Target, a plasmid stabilization system protein from Hyphomicrobiales (possibly one domain of it): MQQLPVYYLREALSDIENIFAYVLKQSQSAVVAIRFVERIYNRCEKIGNAPSGGVKRDDLAQGIRLVPFEKTAVILYRIENQTVQITNIFAGGRDYAAILRHKENDDPV

Starting binder, a 114-residue nanobody: QVQLVESGGGLVQAGGSLRLSCAASGSIISLIIRGWYRQAPGKQRELVAAISNKDDAWYADSVKGRFTLSRDNAKNTVYLQMNSLKPEDTAVYYCNVLPGKHYWGQGTQVTVSS

The predicted pose of the binder on its target:
Amino acid sequence: MQQLPVYYLREALSDIENIFAYVLKQSQSAVVAIRFVERIYNRCEKIGNAPSGGVKRDDLAQGIRLVPFEKTAVILYRIENQTVQITNIFAGGRDYAAILRHKENDDPV
Amino acid sequence: QVQLVESGGGLVQAGGSLRLSCAASGSIISLIIRGWYRQAPGKQRELVAAISNKDDAWYADSVKGRFTLSRDNAKNTVYLQMNSLKPEDTAVYYCNVLPGKHYWGQGTQVTVSS
Repeated sequence: MQQLPVYYLREALSDIENIFAYVLKQSQSAVVAIRFVERIYNRCEKIGNAPSGGVKRDDLAQGIRLVPFEKTAVILYRIENQTVQITNIFAGGRDYAAILRHKENDDPV
Repeated sequence: QVQLVESGGGLVQAGGSLRLSCAASGSIISLIIRGWYRQAPGKQRELVAAISNKDDAWYADSVKGRFTLSRDNAKNTVYLQMNSLKPEDTAVYYCNVLPGKHYWGQGTQVTVSS
């Protein structure tokens, strides 16, 4: 079993912030929103335990992998320099393929 | 690394007001300071107030109507205005940043005397 450290890119942190805002507004509970974000972080950390387990999605961006998280959310990541790098988290059935085609800050090496 | 600096605490009489500030600096900084926690001696740290990046705010029932959160994104600073303070508000107050794990500052002591 290969275990890699997990890091979060800036846009993944922004996605988590937007998810926090959405859940806070819908639930009217900071406890519910914080616990949901904690579950996102926990799922992201588990990617490090089996980094090759996500679905390859090079069609979205070079080296991208995807894992599902709770019904309608997806976590996107890549493996680089023996680390897992979380690139995005999309929730609520968003068209993440369209969103990714508009991005300009893909992190070239 | 992230550094959090809480300030604005002090000793105040019941019914008084204080304004706490929290500034973040360091290598992982963006839209990050979103809440205030407090911890009284011998008690668990509790969430007092939180604000989203859309300016929706939440307050614990014990402070609702008395405390107000606000943000200054240009300064990467969050403020907690505390009015009508009560002795049970006495605690160390912490702001919190949530990138992947919790980062805590040293806190700022608020003491409310009767």

The starting nanobody sat against a largely helical surface of the target. From CDR1, L31 packed against target E17 and R34 formed a salt bridge with it. From CDR2, S52 lay on target F20 and A21, N53 touched E17 and hydrogen-bonded to N18, and W58 covered L24, S29 and A30. Framework residue L47 rested on target A30 and I34.

Numbering is sequential along each chain, not by an antibody scheme. Nothing here was measured: all structures and binding effects are computational predictions.

## Design 1: R34K+D56S

R34K+D56S was predicted to be damaging, so the starting nanobody remained the running best. Binder R34 had paired with target E17, whereas lysine kept the charge but found no steady partner. Position 56 only grazed the target, at L24 and K25 before and F20 and A21 after. Binder N53 gained a backbone hydrogen bond to E17. The lost salt bridge is a plausible cause, though the mutations were not separated.

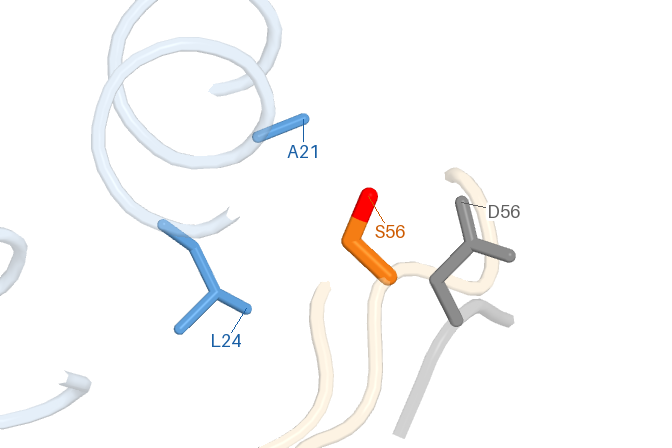
D56S near target A21 and L24, with the old binder laid onto the new pose, the old side chain gray, the new one orange and target residues blue. Dashes in these pictures mark polar contacts in a single prediction; a bond that most other predictions lack is treated as absent in the text.

## Design 2: P99Y+G100R

With P99Y+G100R, predicted affinity rose sharply, and this became the running best. The original CDR3 proline and glycine had only brushed target Y41. Now Y99 packed on target L13, while R100 lay against Y8 and Y41, formed a salt bridge with E45 and hydrogen-bonded to the backbone of V6. Binder I33 also reached target V37.

Arginine suits such a spot because it can lie along aromatic rings while presenting its charge to an acid. The pair probably turned a marginal loop into an anchor, though this design could not divide the credit.

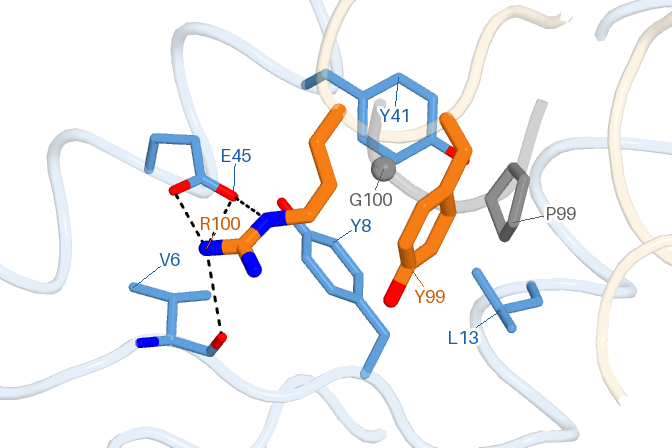
P99Y and G100R with target V6, Y8, L13, Y41 and E45.

## Design 3: I33S

I33S, in CDR1, was predicted to be tolerated, with no clear gain, and was not kept. Isoleucine had packed on target F20 and V37. Serine kept F20 and lost V37, but hydrogen-bonded to E17 through both side chain and backbone. Polar contact apparently made up for lost hydrophobic packing.

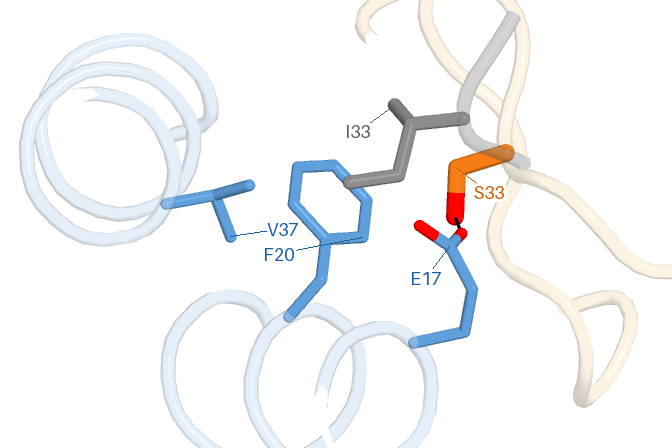
I33S with target E17, F20 and V37.

## Design 4: Y99I

Y99I sent computed binding far down and was discarded. Tyrosine had rested on target L13, while isoleucine merely skimmed Y41, and neighboring binder R100 lost its hydrogen bond to the target V6 backbone. Being hydrophobic was not enough; the shorter, branched side chain probably lacked the ring's reach.

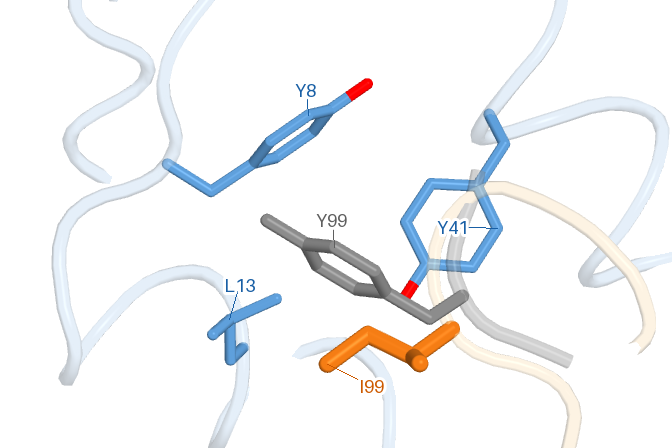
Y99I with target Y8, L13 and Y41.

## Design 5: W58G

W58G was expected to be a stronger binder and became the running best, carrying P99Y+G100R with it. The CDR2 tryptophan had packed on target L24 and A30, which glycine hardly reached. The surrounding contacts rearranged: binder A50 settled on target F20 and I34, and binder L47 exchanged target I34 for V31. Binder S52 lost target A21, and N53 lost its hydrogen bond to N18.

One reading is that the bulky ring had kept this face of the nanobody from seating well, so a side chain can make contacts and still be a net cost.

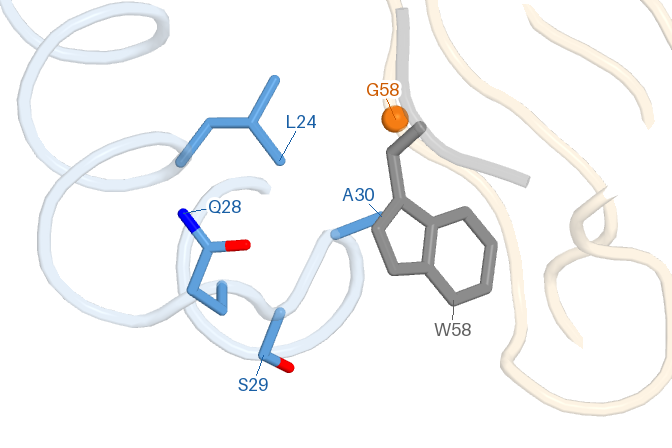
W58G with target L24, Q28, S29 and A30.

## Design 6: Y99R

Y99R was inferior by the score and was dropped. In the running best, Y99 now touched target Y8, L13 and Y41. Arginine held only L13, and a new contact between binder K54 and target S14 did not compensate. Length alone seemed a poor substitute for a flat ring among these aromatic and aliphatic residues.

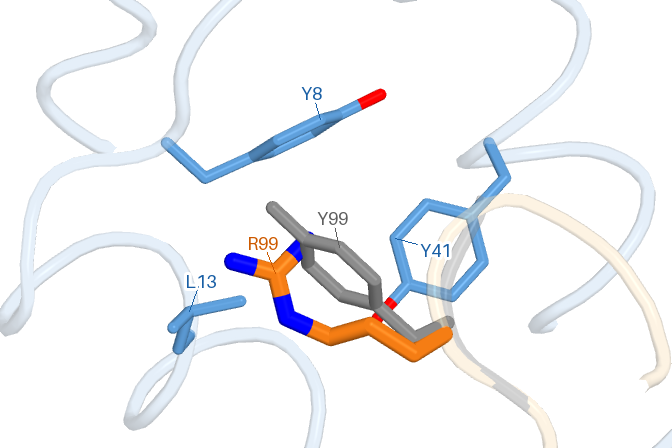
Y99R with target Y8, L13 and Y41.

## Design 7: N53H

Computed binding stayed about level with N53H, leaving the running best unchanged. Both residues packed on target E17 and hydrogen-bonded to it through their backbone, and binder I32 added another such bond. A main-chain interaction can survive a side-chain swap, which may explain the tolerance at this CDR2 position.

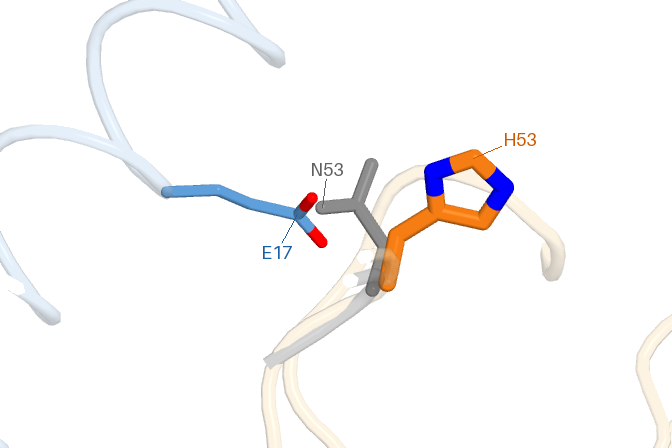
N53H with target E17.

## Design 8: L31I+R34M

L31I+R34M was predicted to be tolerated but was not adopted. Binder L31 had packed on target R10 and L13, isoleucine made no lasting contact, and binder A50 lost target F20. Binder R34 no longer had its original salt bridge in the running best, and methionine likewise found no partner. Neither CDR1 side chain appeared essential in this pose.

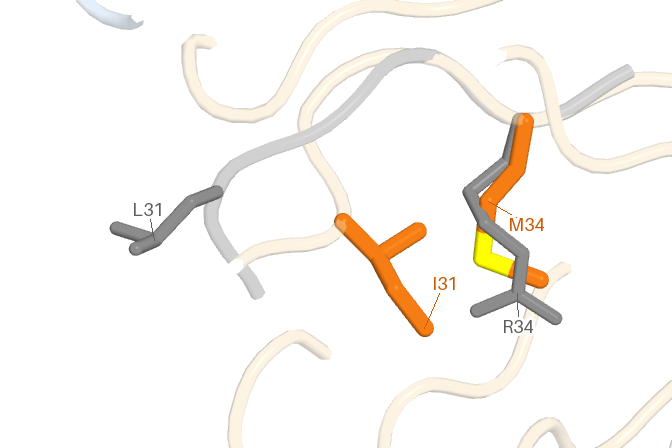
L31I and R34M, with the old binder laid onto the new pose and no target residue close enough to draw.

## Design 9: R34M+G58N

Predicted affinity fell with R34M+G58N, so neither mutation was kept. Binder position 34 again had no stable contact. N58 made many more contacts than glycine, packing on target L24, S29 and A30 and hydrogen-bonding to the backbone of Q28 and A30. Binder L47 regained target I34, and R100 recovered its bond to the V6 backbone. However, binder A50 lost target F20 and I34, and L98 also lost I34.

Since R34M had been tolerated in Design 8, G58N is the likelier cause, perhaps by disturbing how the nanobody sat on the hydrophobic patch.

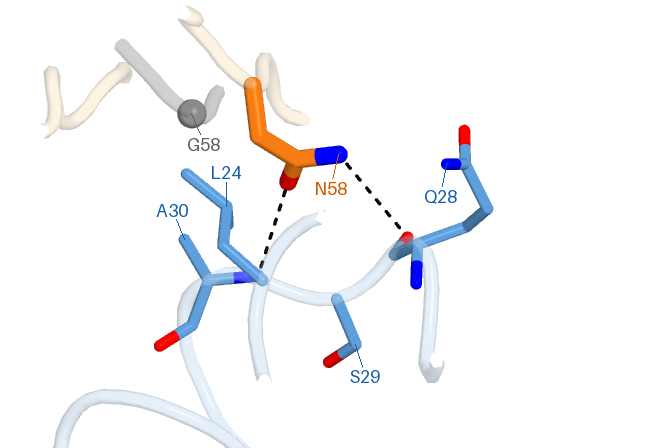
G58N with target L24, Q28, S29 and A30.

## Design 10: I33H

I33H scored about even with the running best and did not replace it. Histidine kept the backbone bond to target E17 and the packing on F20, gave up V37, and added packing and another hydrogen bond on E17. Among other shifts, binder I28 reached target L13, while A50 lost F20 and I34. As with serine, the trade seemed balanced, and it showed that losing the A50 contacts was not always costly.

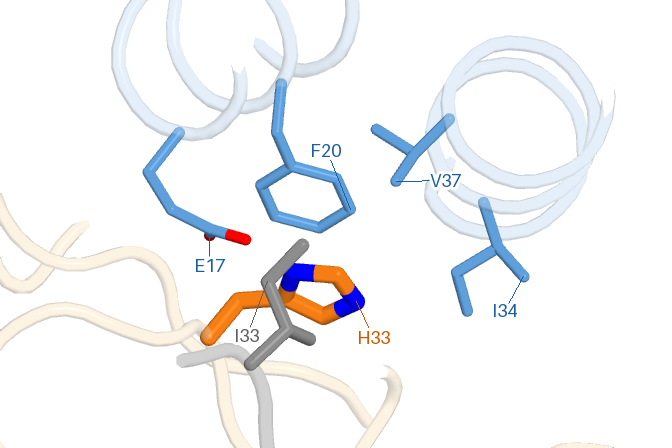
I33H with target E17, F20, I34 and V37.

## Design 11: G58K+L98P

G58K+L98P was expected to be a weaker binder and was set aside. Lysine added packing on target L24, Q28 and A30, as several nearby CDR2 contacts shifted. In CDR3, L98 had spanned target I34, V37, E38 and Y41, whereas proline only grazed V37 and Y41. Proline also restricts the backbone. Either the lost packing or renewed bulk at 58 could account for the result.

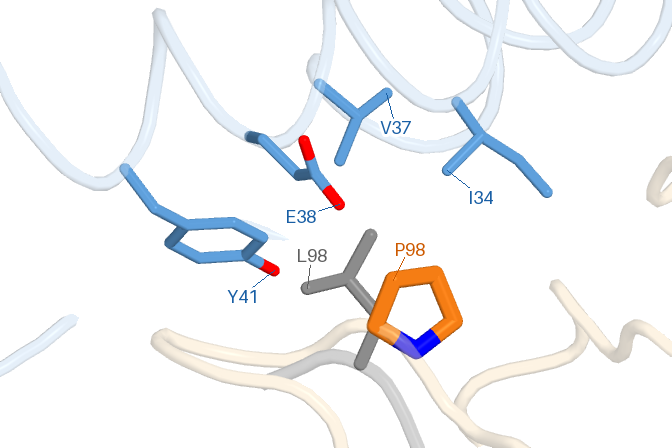
L98P with target I34, V37, E38 and Y41.

## Design 12: L31P+N53S

L31P+N53S left predicted affinity essentially unchanged and was not carried forward. Binder position 31 shifted from target R10 and L13 to L13, S14 and E17. S53 kept the backbone bond to E17 and traded packing for another hydrogen bond. Binder S30 and I32 gained backbone bonds to target R10 and E17, respectively. Extra hydrogen bonds here brought no clear benefit, possibly because they only replace bonds to water.

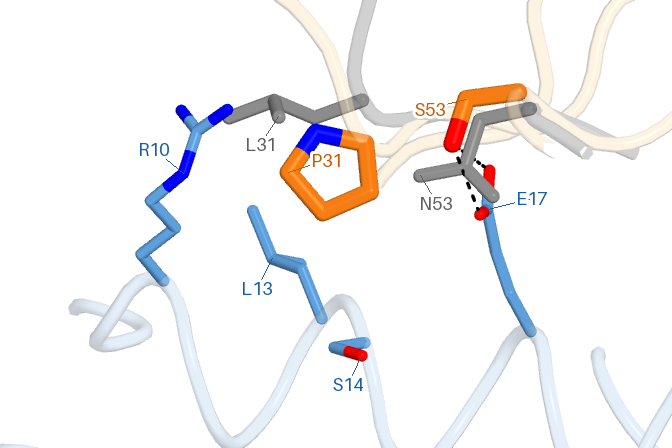
L31P and N53S with target R10, L13, S14 and E17.

## Design 13: S52D+Y99N

Computed binding went down with S52D+Y99N, and the running best stood. Binder position 52 touched target F20 as either residue. N99 lost the tyrosine's packing on target Y8 and L13 and scarcely reached Y41, while binder R100 lost its salt bridge to E45. Losing the ring fits the earlier results at 99, although an aspartate against hydrophobic F20 may also have hurt.

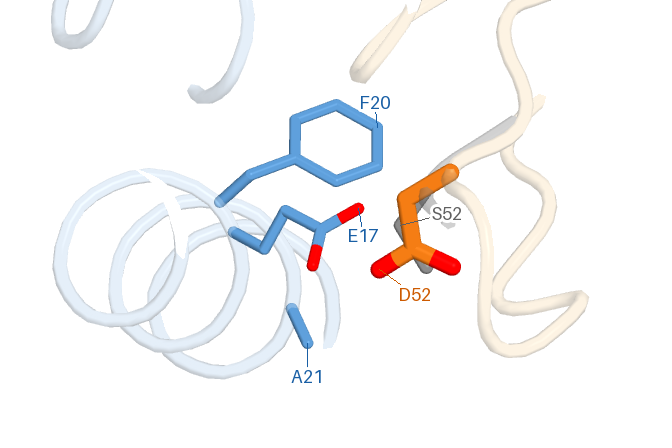
S52D with target E17, F20 and A21.

## Design 14: L98S+R100I

L98S+R100I proved inferior by the score and was not retained. Serine reduced the leucine's broad packing to a faint touch on target Y41. I100 still packed on target Y8, Y41 and E45 but could not form arginine's salt bridge. Hydrophobic coverage and charge pairing were lost together, so their separate costs are unknown.

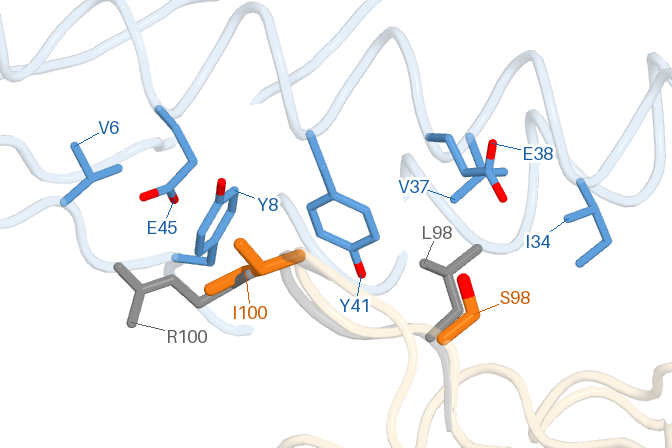
L98S and R100I with target V6, Y8, I34, V37, E38, Y41 and E45.

## Design 15: L31Y

L31Y was predicted to be roughly neutral, so leucine stayed. Tyrosine kept the contacts with target R10 and L13 and added S14. Binder R100 regained its bond to the target V6 backbone, while Y99 lost Y8 and Y41. These changes may have offset one another, and position 31 again looked permissive.

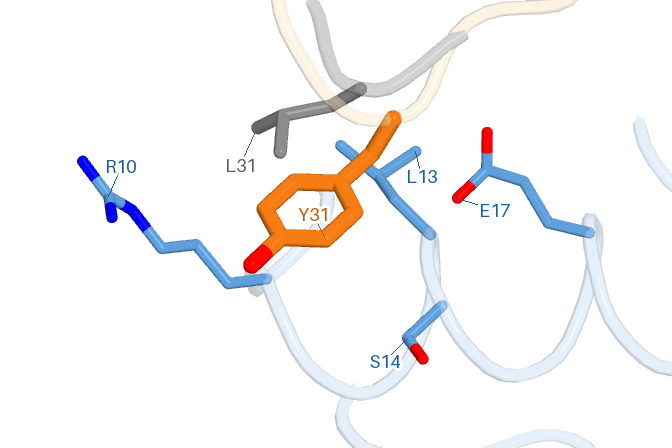
L31Y with target R10, L13, S14 and E17.

## Design 16: G58N+L98V

G58N+L98V lowered predicted affinity and was dropped. N58 packed on target L24 and A30 and hydrogen-bonded to the A30 backbone, while binder A50 lost target F20 and I34, as in Design 9. V98 kept only target Y41 from the leucine's contacts. Either mutation could have contributed.

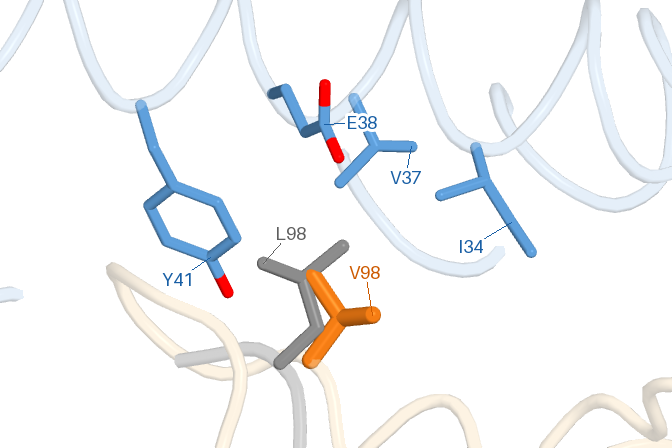
L98V with target I34, V37, E38 and Y41.

## Design 17: L98V

L98V alone was predicted to be damaging, so L98 remained. Valine packed on target Y41 but lost I34, V37 and E38, with no other contact changes. This isolated position 98: valine is one carbon shorter and branches closer to the backbone, and it probably could not reach across the helix surface as leucine did.

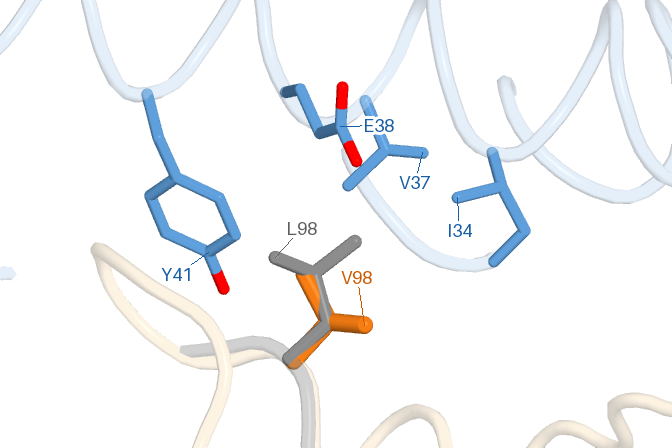
L98V with target I34, V37, E38 and Y41.

## Design 18: Y99I

Y99I, now in the W58G background, was expected to be a weaker binder and was not kept. Tyrosine's packing on target Y8, L13 and Y41 dwindled to glancing contact with L13 and Y41. The penalty was less severe than in Design 4, but again suggested that isoleucine could not cover the same surface as the ring.

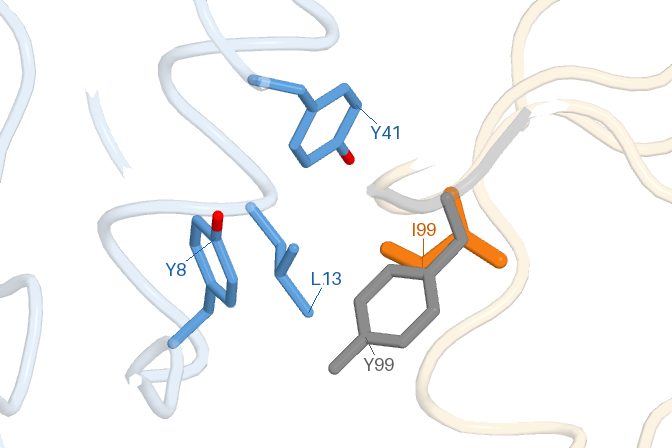
Y99I with target Y8, L13 and Y41.

## What this target wants

The overall best was Design 5, carrying W58G+P99Y+G100R: QVQLVESGGGLVQAGGSLRLSCAASGSIISLIIRGWYRQAPGKQRELVAAISNKDDAGYADSVKGRFTLSRDNAKNTVYLQMNSLKPEDTAVYYCNVLYRKHYWGQGTQVTVSS

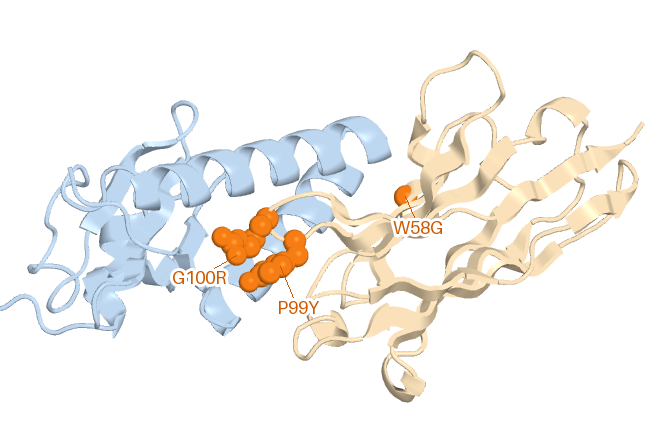
The final complex, with the target pale blue, the binder pale orange and side chains that differ from the start as orange spheres.

It was far superior to the start by the score, with a confidently predicted interface.

The predictions favor a CDR3 anchor around target Y41. That means leucine at binder 98 to span target I34, V37, E38 and Y41, and tyrosine at 99 against Y8, L13 and Y41. Arginine at 100 suits target Y8, Y41 and E45, although it was never changed alone. Binder H102 added a hydrogen bond to target E38 but was not varied.

In CDR2, the predictions favor glycine at 58, with binder L47 on target A30 and V31, and binder A50 on F20 and I34. Binder positions 31, 33 and 53, near target L13 and E17, accepted varied side chains without a clear gain.

The changes to avoid, by these predictions, are shortening L98, replacing the ring at 99 and restoring bulk at 58. Tryptophan there was inferior to glycine, as was every design with asparagine or lysine, although those also carried a second mutation.